Client: What is the target, and where does the antibody sit on it?

Consultant: It is a FimD/PapC C-terminal domain-containing protein from Enterobacter agglomerans, possibly just one domain of it. The site spans several strands and their neighboring loops, mixing hydrophobic, polar and charged side chains.

Client: Here is the target sequence: MPTAGAIIPVKFKIRVGAKAIITLLQPDSTKVPFGSVVRISSDSGNEGIVDNDGKVYMSGLPPEGNLTVIGKTQSLKCPYHLIKNDEAHGLNFFTAKCK

And the starting antibody Fv: VH: QVQLPESGPRLVKPSETLSLTCSVSGESVNSSNYHWTWIRQHPGKGLEWIGNILNAALINYSPSLKTRLTISIDTSKNQFYLRLNSATAADTAVYYCARLKRQIGGLGGGFFIIDVWGQGTTVTVSS VL: DIVMTQSPLSLPVTPGEPASISCRSSQSVLDFFGNLQLDWYLQKPGQSPQLLIYLASNRFSGVPDRFSGSGSGTYFTLKISRVEAEDVGVYYCMQMVQFPPTFGQGTKVEIK

Predicted complex (target, then binder):
């Protein structure tokens, strides 16, 4: 009967990001235009496209950070800070004002 | 290859609920790249957008239908659904499910196209 | 809602000749980025609609180059340079610059 003792490398876990429906506002408080492309500023792995009423679905969100709204001539930076949800599985809903 | 067969009753009585199922194959209904869409075609008339859903979370309804309309998703069955309450003869149509795919244009903005359609199912609302 | 109006509603054609279909929107379909959010669909007899042209002028994959789209703002044209028998069906324009997306009434193309 074979027996083996082996050293197994420790692998660092990757943090799972949050899911959210985000309402994005321009600096003048108007909604970000339909069709605007949104990225997580530190991670371009998930892109969103702004839908009706300035809303976008994003996943993989860190607890805080910035979203980048890709503009025609310049981009907007939209800081956010998630409020902890006791339901643990919930979809987050928040508004981020861009600058 | 993605396919979107529609199913459900072909005859609905007035005032009853019209309920349809779209079974998605070849792609996950929970993908963040797609809005799962209902569109109908009235007899002898054109196409009317009904609504769509992304990830059970981002839902858009036709304003003219929204008080009677529910669109939902079941990720375990890889299906999405249309429920239209209080049916009338005006709801008689061919109903399509469709995939709305997000794209980025050459000028830097995003846009959506309908790149996959189901074959359609006829629903008649009649006593 | 943006109203899409197509002309003509019926278009009898002779094979080998050009055809032209127009679509007018009640509001501009030009988005913030300069994209014209206007698509064309063809529904062949007994089939589901299929995408032909997106963003006013781009042919979708597999669409023959005899199909071309053009336009600006509120007025758009789909042209078929040489109509073939397989091109019969109902052509629809559609805007997606704002919700709800809306379609034109359709243009029925048929062989004379």
């Amino acid at each position: 009967m074979p027996t083996a003792g082996a050293i197994i490398p420790v692998k660092f876990k990757i943090r799972v990001g949050a899911k959210a429906i985000i309402t994005l506002l321009q600096p003048d408080s108007t909604k970000v235009p339909f069709g605007s492309v949104v990225r997580i500023s530190s991670d371009s792995g998930n892109e969103g496209i702004v839908d009706n009423d300035g809303k976008v679905y994003m996943s993989g969100l860190p607890p805080e950070g910035n979203l980048t709204v890709i503009g025609k001539t310049q981009s907007l930076k939209c800081p956010y800070h998630l409020i902890k949800n006791d339901e643990a599985h919930g979809l987050n809903f928040f508004t981020a004002k861009c600058k | 290859q993605v396919q979107l067969p529609e199913s459900g009753p072909r005859l609905v009585k007035p005032s009853e609920t019209l309920s349809l199922t779209c079974s998605v194959s070849g792609e996950s209904v929970n993908s963040s790249n797609y809005h799962w869409t209902w569109i109908r075609q009235h007899p002898g008339k054109g196409l009317e957008w009904i609504g769509n859903i992304l990830n059970a979370a981002l839902i858009n309804y036709s304003p003219s239908l929204k008080t009677r309309l529910t669109i939902s998703i079941d990720t375990s069955k890889n299906q999405f659904y249309l429920r239209l309450n209080s049916a009338t003869a005006a709801d008689t149509a061919v109903y399509y499910c469709a995939r709305l795919k997000r794209q980025i244009g050459g000028l830097g903005g995003g846009f959506f196209i309908i790149d996959v359609w189901g074959q359609g199912t006829t629903v008649t609302v009649s006593s | 809602d943006i109203v899409m109006t197509q002309s003509p509603l019926s278009l009898p054609v002779t094979p080998g000749e050009p055809a032209s279909i127009s679509c007018r929107s009640s509001q501009s379909v030009l988005d913030f980025f300069g994209n014209l959010q206007l698509d064309w669909y063809l529904q062949k007899p007994g089939q589901s609609p299929q995408l032909l042209i997106y963003l006013a002028s781009n042919r979708f994959s597999g669409v023959p180059d005899r199909f071309s789209g053009s336009g600006s703002g509120t007025y758009f044209t789909l042209k078929i340079s040489r109509v073939e028998a397989e091109d019969v069906g109902v052509y629809y324009c559609m805007q997606m610059v704002q919700f709800p997306p809306t379609f034109g009434q359709g243009t029925k193309v048929e062989i004379k």

Consultant: Heavy and light chain residues take the prefixes H: and L:, and target residues take none. Numbering is sequential along each chain, not by an antibody scheme. All structures and effects here are computed, not measured. Each step is compared with the incumbent, the best design so far.

Client: The first step is N to H at position H:55, in CDR-H2. The asparagine lies against target Y57 and hydrogen bonds to it.

Consultant: Computed binding is about the same, so the starting design remains the incumbent. Histidine keeps the packing without the hydrogen bond, suggesting that this bond is not essential.

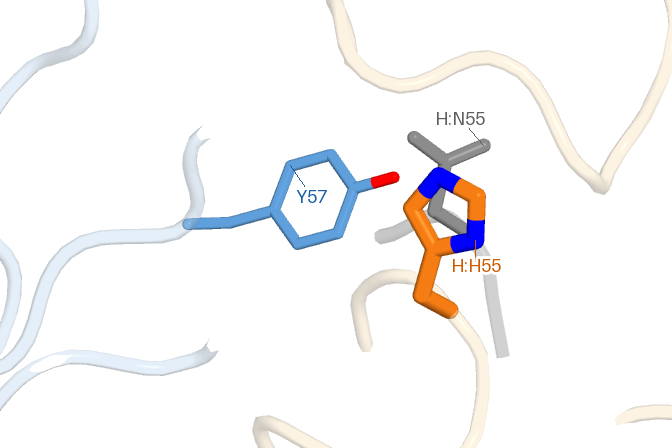
N to H at position H:55 beside Y57, with the old side chain gray, the new one orange and target residues blue. Dashes in these pictures mark polar contacts in a single prediction; the discussion ignores those that don't recur across predictions.

Client: What about P to A at position L:101, a CDR-L3 residue with no steady target contact?

Consultant: The modelled interaction gets stronger, and this becomes the incumbent. Alanine makes no steady contact either, but the backbone of nearby L:F99 gains a hydrogen bond to N52. Removing proline's constraint may let the loop settle closer to the target.

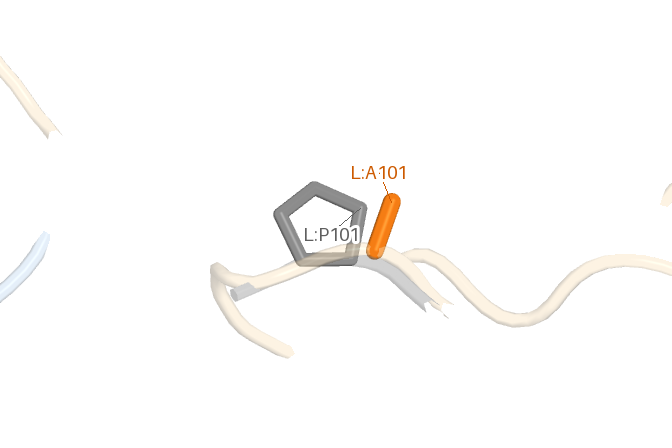
P to A at position L:101, with no target residue near enough to draw.

Client: In the same loop, take M to N at position L:96 with V to I at position L:97. Both old residues only graze F34.

Consultant: The pair is predicted to boost binding and is carried forward. L:N96 hydrogen bonds to N52, while L:I97 and L:Q37 pack on F34. H:F112 gains contact with D51, and L:F99 now bonds to N52 backbone to backbone. In exchange, L:F99 leaves F34, and D51 loses a hydrogen bond from H:H35 and packing from H:L58. An amide for polar N52 and a larger hydrophobe for F34 both make chemical sense, but neither can be credited alone.

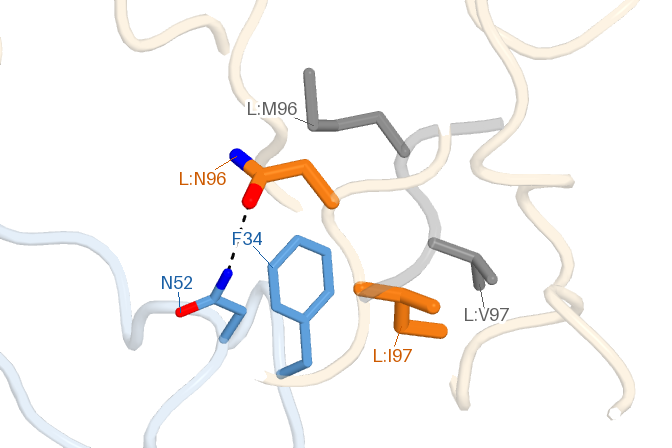
M to N at position L:96 and V to I at position L:97, with F34 and N52.

Client: How does F to E at position H:111 fare? This CDR-H3 residue has no steady contact with the target.

Consultant: It is strongly disfavored by the calculation and is dropped. Glutamate makes no steady contact either, so the contacts don't explain it. The ring may support the loop that presents its neighbors H:G110 and H:F112.

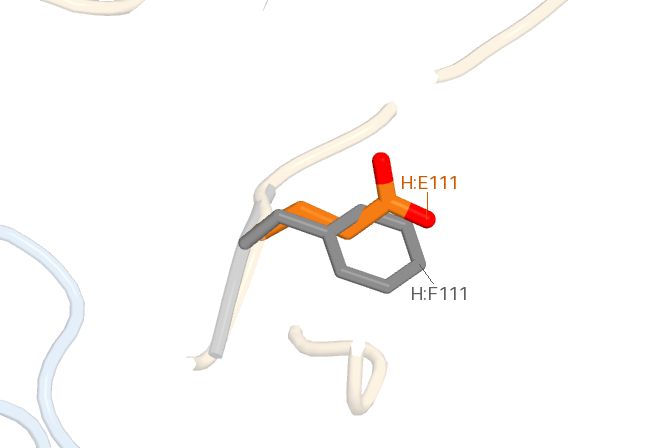
F to E at position H:111, with the old binder laid onto the new pose and no target residue within drawing range.

Client: Next is N to K at position H:60, in CDR-H2. In the incumbent, the asparagine just brushes D51 and D53.

Consultant: Computed binding goes up, making this the new incumbent. Lysine forms salt bridges with D51 and D53 and hydrogen bonds to N52 between them. Its reach and positive charge probably suit this acidic stretch better than a short, neutral amide.

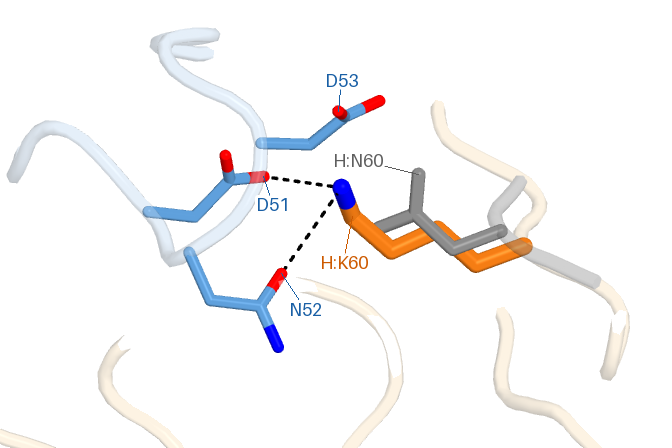
N to K at position H:60, with D51, N52 and D53.

Client: And G to P at position H:26, in CDR-H1, where glycine has no lasting target contact?

Consultant: The modelled interaction hardly changes, and the incumbent stands. Proline makes no steady contact, and its stiffer backbone seems to matter little here.

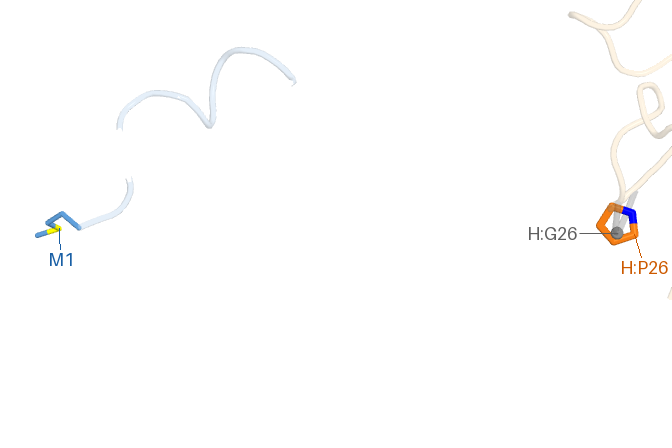
G to P at position H:26, with target M1.

Client: What happens with G to S at position H:26 instead?

Consultant: The calculation is indifferent, so glycine stays. Serine finds no steady partner either, which suggests a tolerant position outside the working interface.

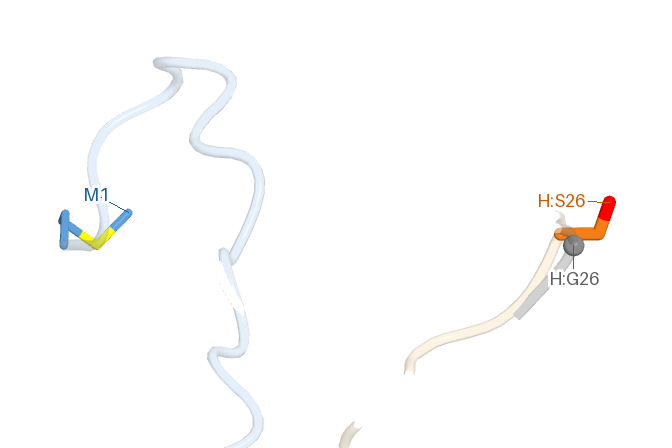
G to S at position H:26, with target M1.

Client: Consider G to A at position H:108, where CDR-H3 lightly touches V37.

Consultant: Computed binding holds level, and the replacement is not kept. Alanine has no steady target contact, so that light touch probably contributes little.

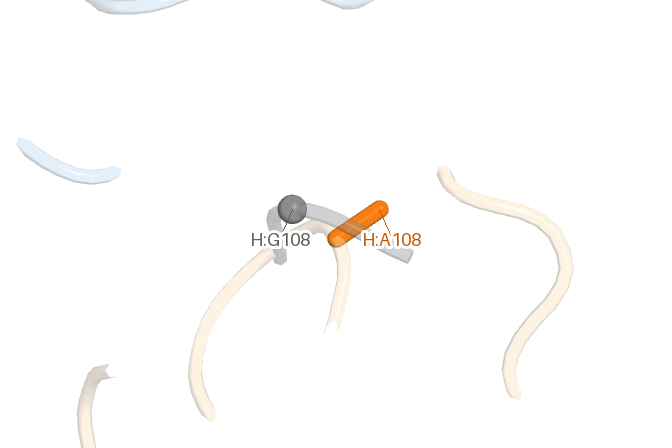
G to A at position H:108, with no target residue close enough to show.

Client: Now F to R at position H:112. The ring rests against F34, I49 and D51.

Consultant: That is predicted to destabilize the complex severely and is discarded. The variant has no reliably placed binding pose, so its contacts cannot be read. Although D51 is acidic, a charged side chain is probably a poor substitute for a ring beside hydrophobic F34 and I49.

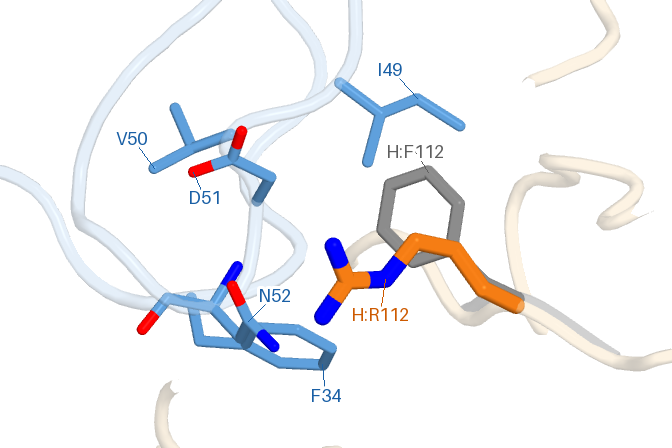
F to R at position H:112, with the variant laid onto the earlier design's pose beside F34, I49, V50, D51 and N52.

Client: What about F to M at position H:112, against the same residues?

Consultant: The modelled interaction gets weaker, and phenylalanine stays. Methionine keeps contact with D51 but loses F34 and I49. Hydrophobicity alone seems insufficient; a broad, flat ring may be needed to span this patch.

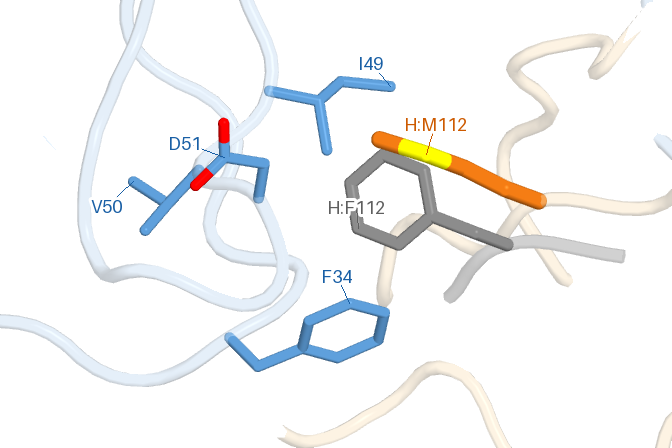
F to M at position H:112, with F34, I49, V50 and D51.

Client: Suppose R to K at position H:102 accompanies F to I at position H:112. Besides the ring's contacts, this involves an arginine that packs on I49 and hydrogen bonds to the E47 backbone.

Consultant: Computed binding goes down sharply, and neither is kept. H:K102 retains I49 but loses the hydrogen bond, H:I112 makes no steady contact, and H:A57 comes away from Y57. The result fits a need for the ring, though the lysine may share the blame.

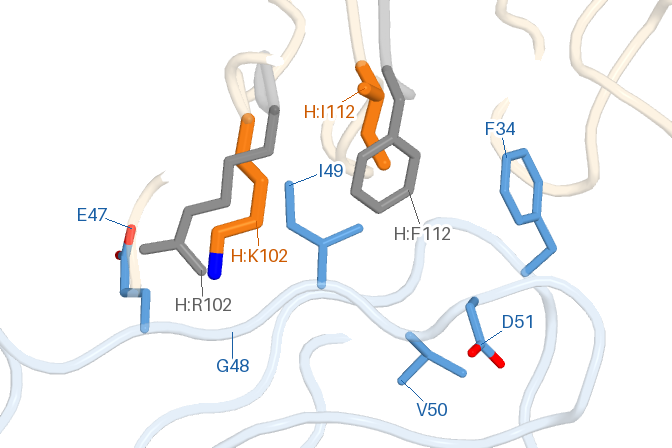
R to K at position H:102 and F to I at position H:112, with F34 and the stretch from E47 to D51.

Client: Another step pairs S to T at position H:32 with F to Y at position L:32. The serine touches Y57, and the phenylalanine lies against P33 and K72.

Consultant: Predicted binding is essentially unchanged, as is the incumbent. Both new residues keep the same partners, and the added methyl and hydroxyl apparently offer little.

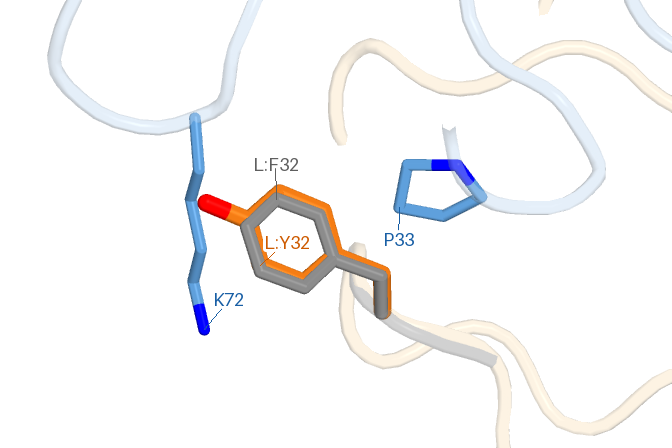
F to Y at position L:32, with P33 and K72.

Client: And S to T at position H:32, again beside Y57, with L to F at position H:58, which packs on I21?

Consultant: The pair is neither favored nor disfavored by the calculation, so it is left aside. Threonine keeps Y57, and H:F58 reaches both I21 and Y57. However, H:N55 stops packing on Y57 and H:K60 loses its salt bridge with D53, so gains and losses may cancel.

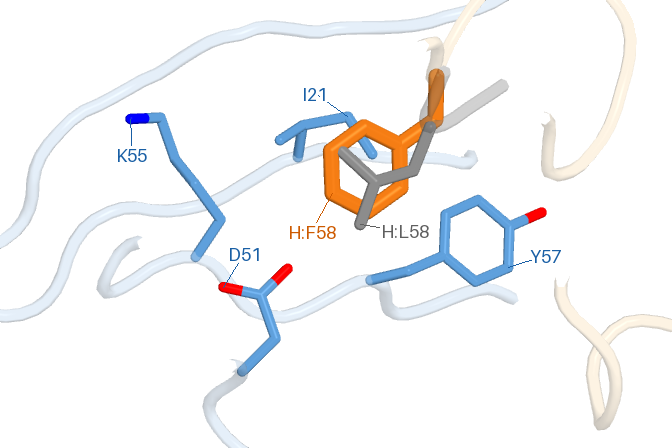
L to F at position H:58, with I21, D51, K55 and Y57.

Client: What does I to V at position H:104 do? The isoleucine, in CDR-H3, sits against V37.

Consultant: Computed binding barely moves, and isoleucine stays. The shorter valine only skims V37, E47 and I49, so close packing here seems a minor contribution.

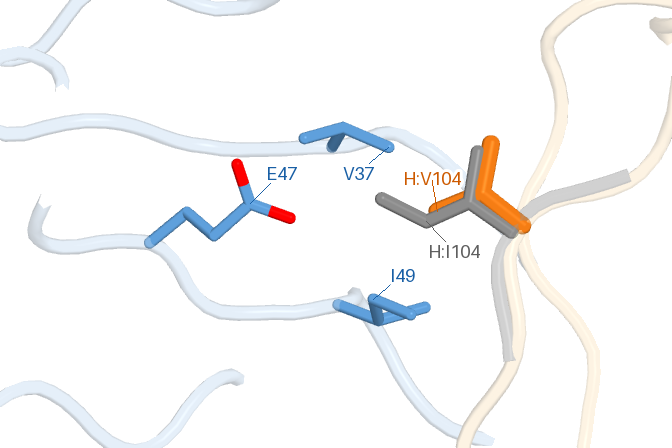
I to V at position H:104, with V37, E47 and I49.

Client: In CDR-L1, take F to Y at position L:32 with G to D at position L:34. The ring contacts P33 and K72, while the glycine has no steady partner.

Consultant: The modelled interaction stays about as strong, and the incumbent holds. L:Y32 keeps its packing and adds a backbone hydrogen bond to K72, and L:D34 forms a salt bridge with that lysine. If the bridge is exposed, it may merely repay the cost of displacing water.

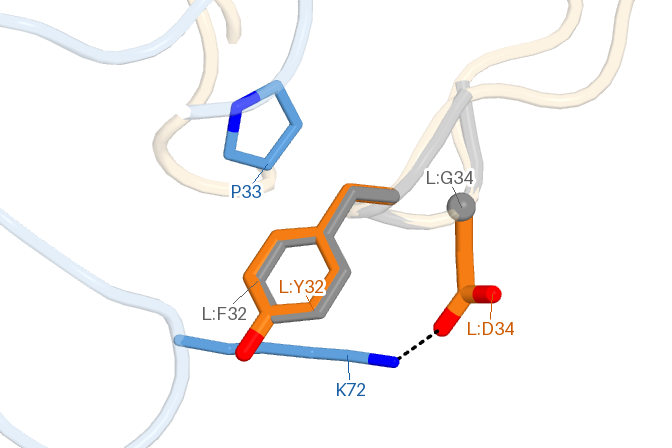
F to Y at position L:32 and G to D at position L:34, with P33 and K72.

Client: How about R to E at position H:102 with N to Q at position L:96? The arginine engages I49 and the E47 backbone, and the asparagine hydrogen bonds to N52.

Consultant: Together they are predicted to diminish binding, and both are dropped. H:E102 still packs on I49 but, like lysine earlier, lacks the bond to E47. L:Q96 bonds to N52 through backbone instead, and H:K60 loses its bridge to D53. Putting a negative charge near E47 may hurt, but the effects cannot be separated.

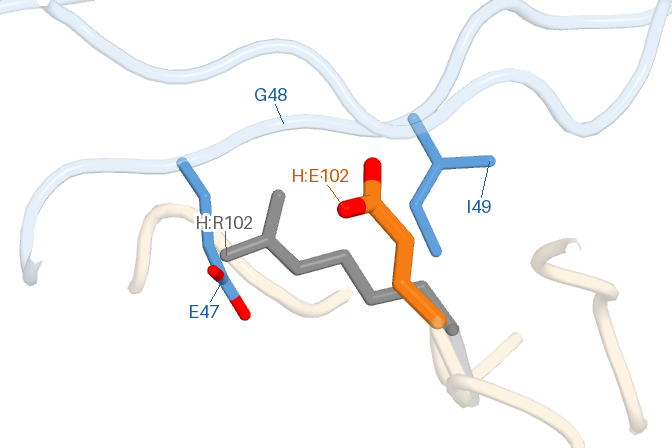
R to E at position H:102, with E47, G48 and I49.

Client: Then there is L to Y at position H:58 with K to R at position H:60. The leucine contacts I21; the lysine bridges D51 and D53 and bonds to N52.

Consultant: Computed binding comes out about even, so the incumbent remains. H:Y58 packs on I21 and K55 and hydrogen bonds to D51. H:R60 keeps D51 and N52 but misses D53. Elsewhere, H:F112 gains V50 and H:A57 loses Y57. This looks like an even trade, with the positive charge preserved.

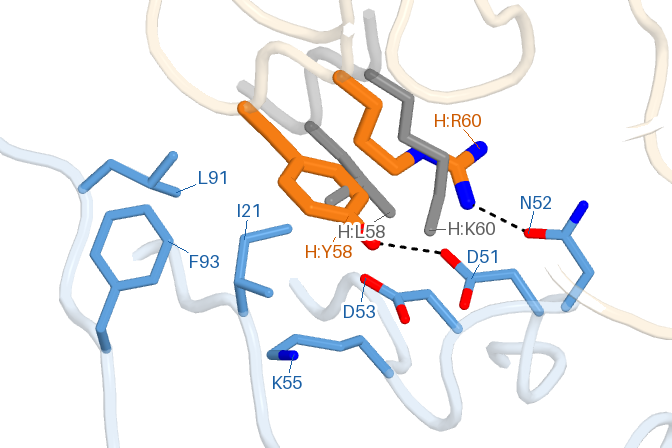
L to Y at position H:58 and K to R at position H:60, with I21, D51, N52, D53, K55, L91 and F93.

Client: Which design is best overall?

Consultant: The incumbent carrying P to A at position L:101, M to N at position L:96, V to I at position L:97 and N to K at position H:60. Its predicted binding is far stronger than the starting design's, and its interface is modelled with confidence.

Its sequence is: VH: QVQLPESGPRLVKPSETLSLTCSVSGESVNSSNYHWTWIRQHPGKGLEWIGNILNAALIKYSPSLKTRLTISIDTSKNQFYLRLNSATAADTAVYYCARLKRQIGGLGGGFFIIDVWGQGTTVTVSS VL: DIVMTQSPLSLPVTPGEPASISCRSSQSVLDFFGNLQLDWYLQKPGQSPQLLIYLASNRFSGVPDRFSGSGSGTYFTLKISRVEAEDVGVYYCMQNIQFPATFGQGTKVEIK

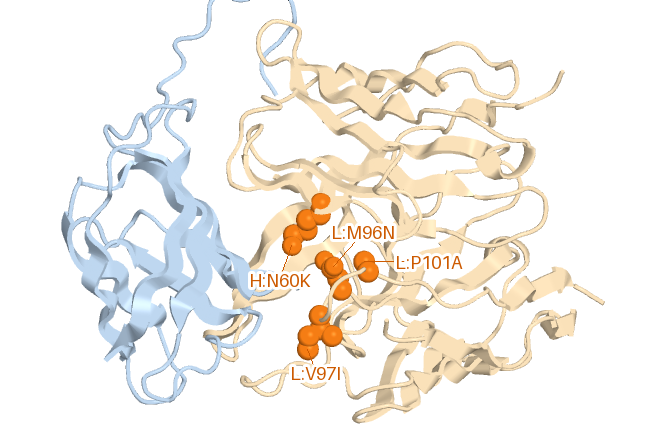
The whole final complex, with the target pale blue, the binder pale orange and side chains that differ from the start as orange spheres.

Client: So what does this target want from a binder?

Consultant: The predictions favor an aromatic ring at H:112 across F34 and I49, and a long, positive side chain at H:60 facing D51, N52 and D53. In CDR-L3 they favor alanine over proline at L:101, and the combination of asparagine at L:96 for N52 with isoleucine at L:97 for F34. Arginine at H:102 looks worth keeping for the E47 backbone, although it is never changed alone. CDR-H2 packing around I21 and Y57 and CDR-L1 packing at P33 and K72 complete the interface and tolerate some variation.

They argue against arginine or methionine at H:112, probably isoleucine too, and against glutamate at H:111, even though that position makes no steady target contact. Extra contacts around H:58 or K72 bring no predicted gain in the combinations tried, so weigh each new contact against what it displaces.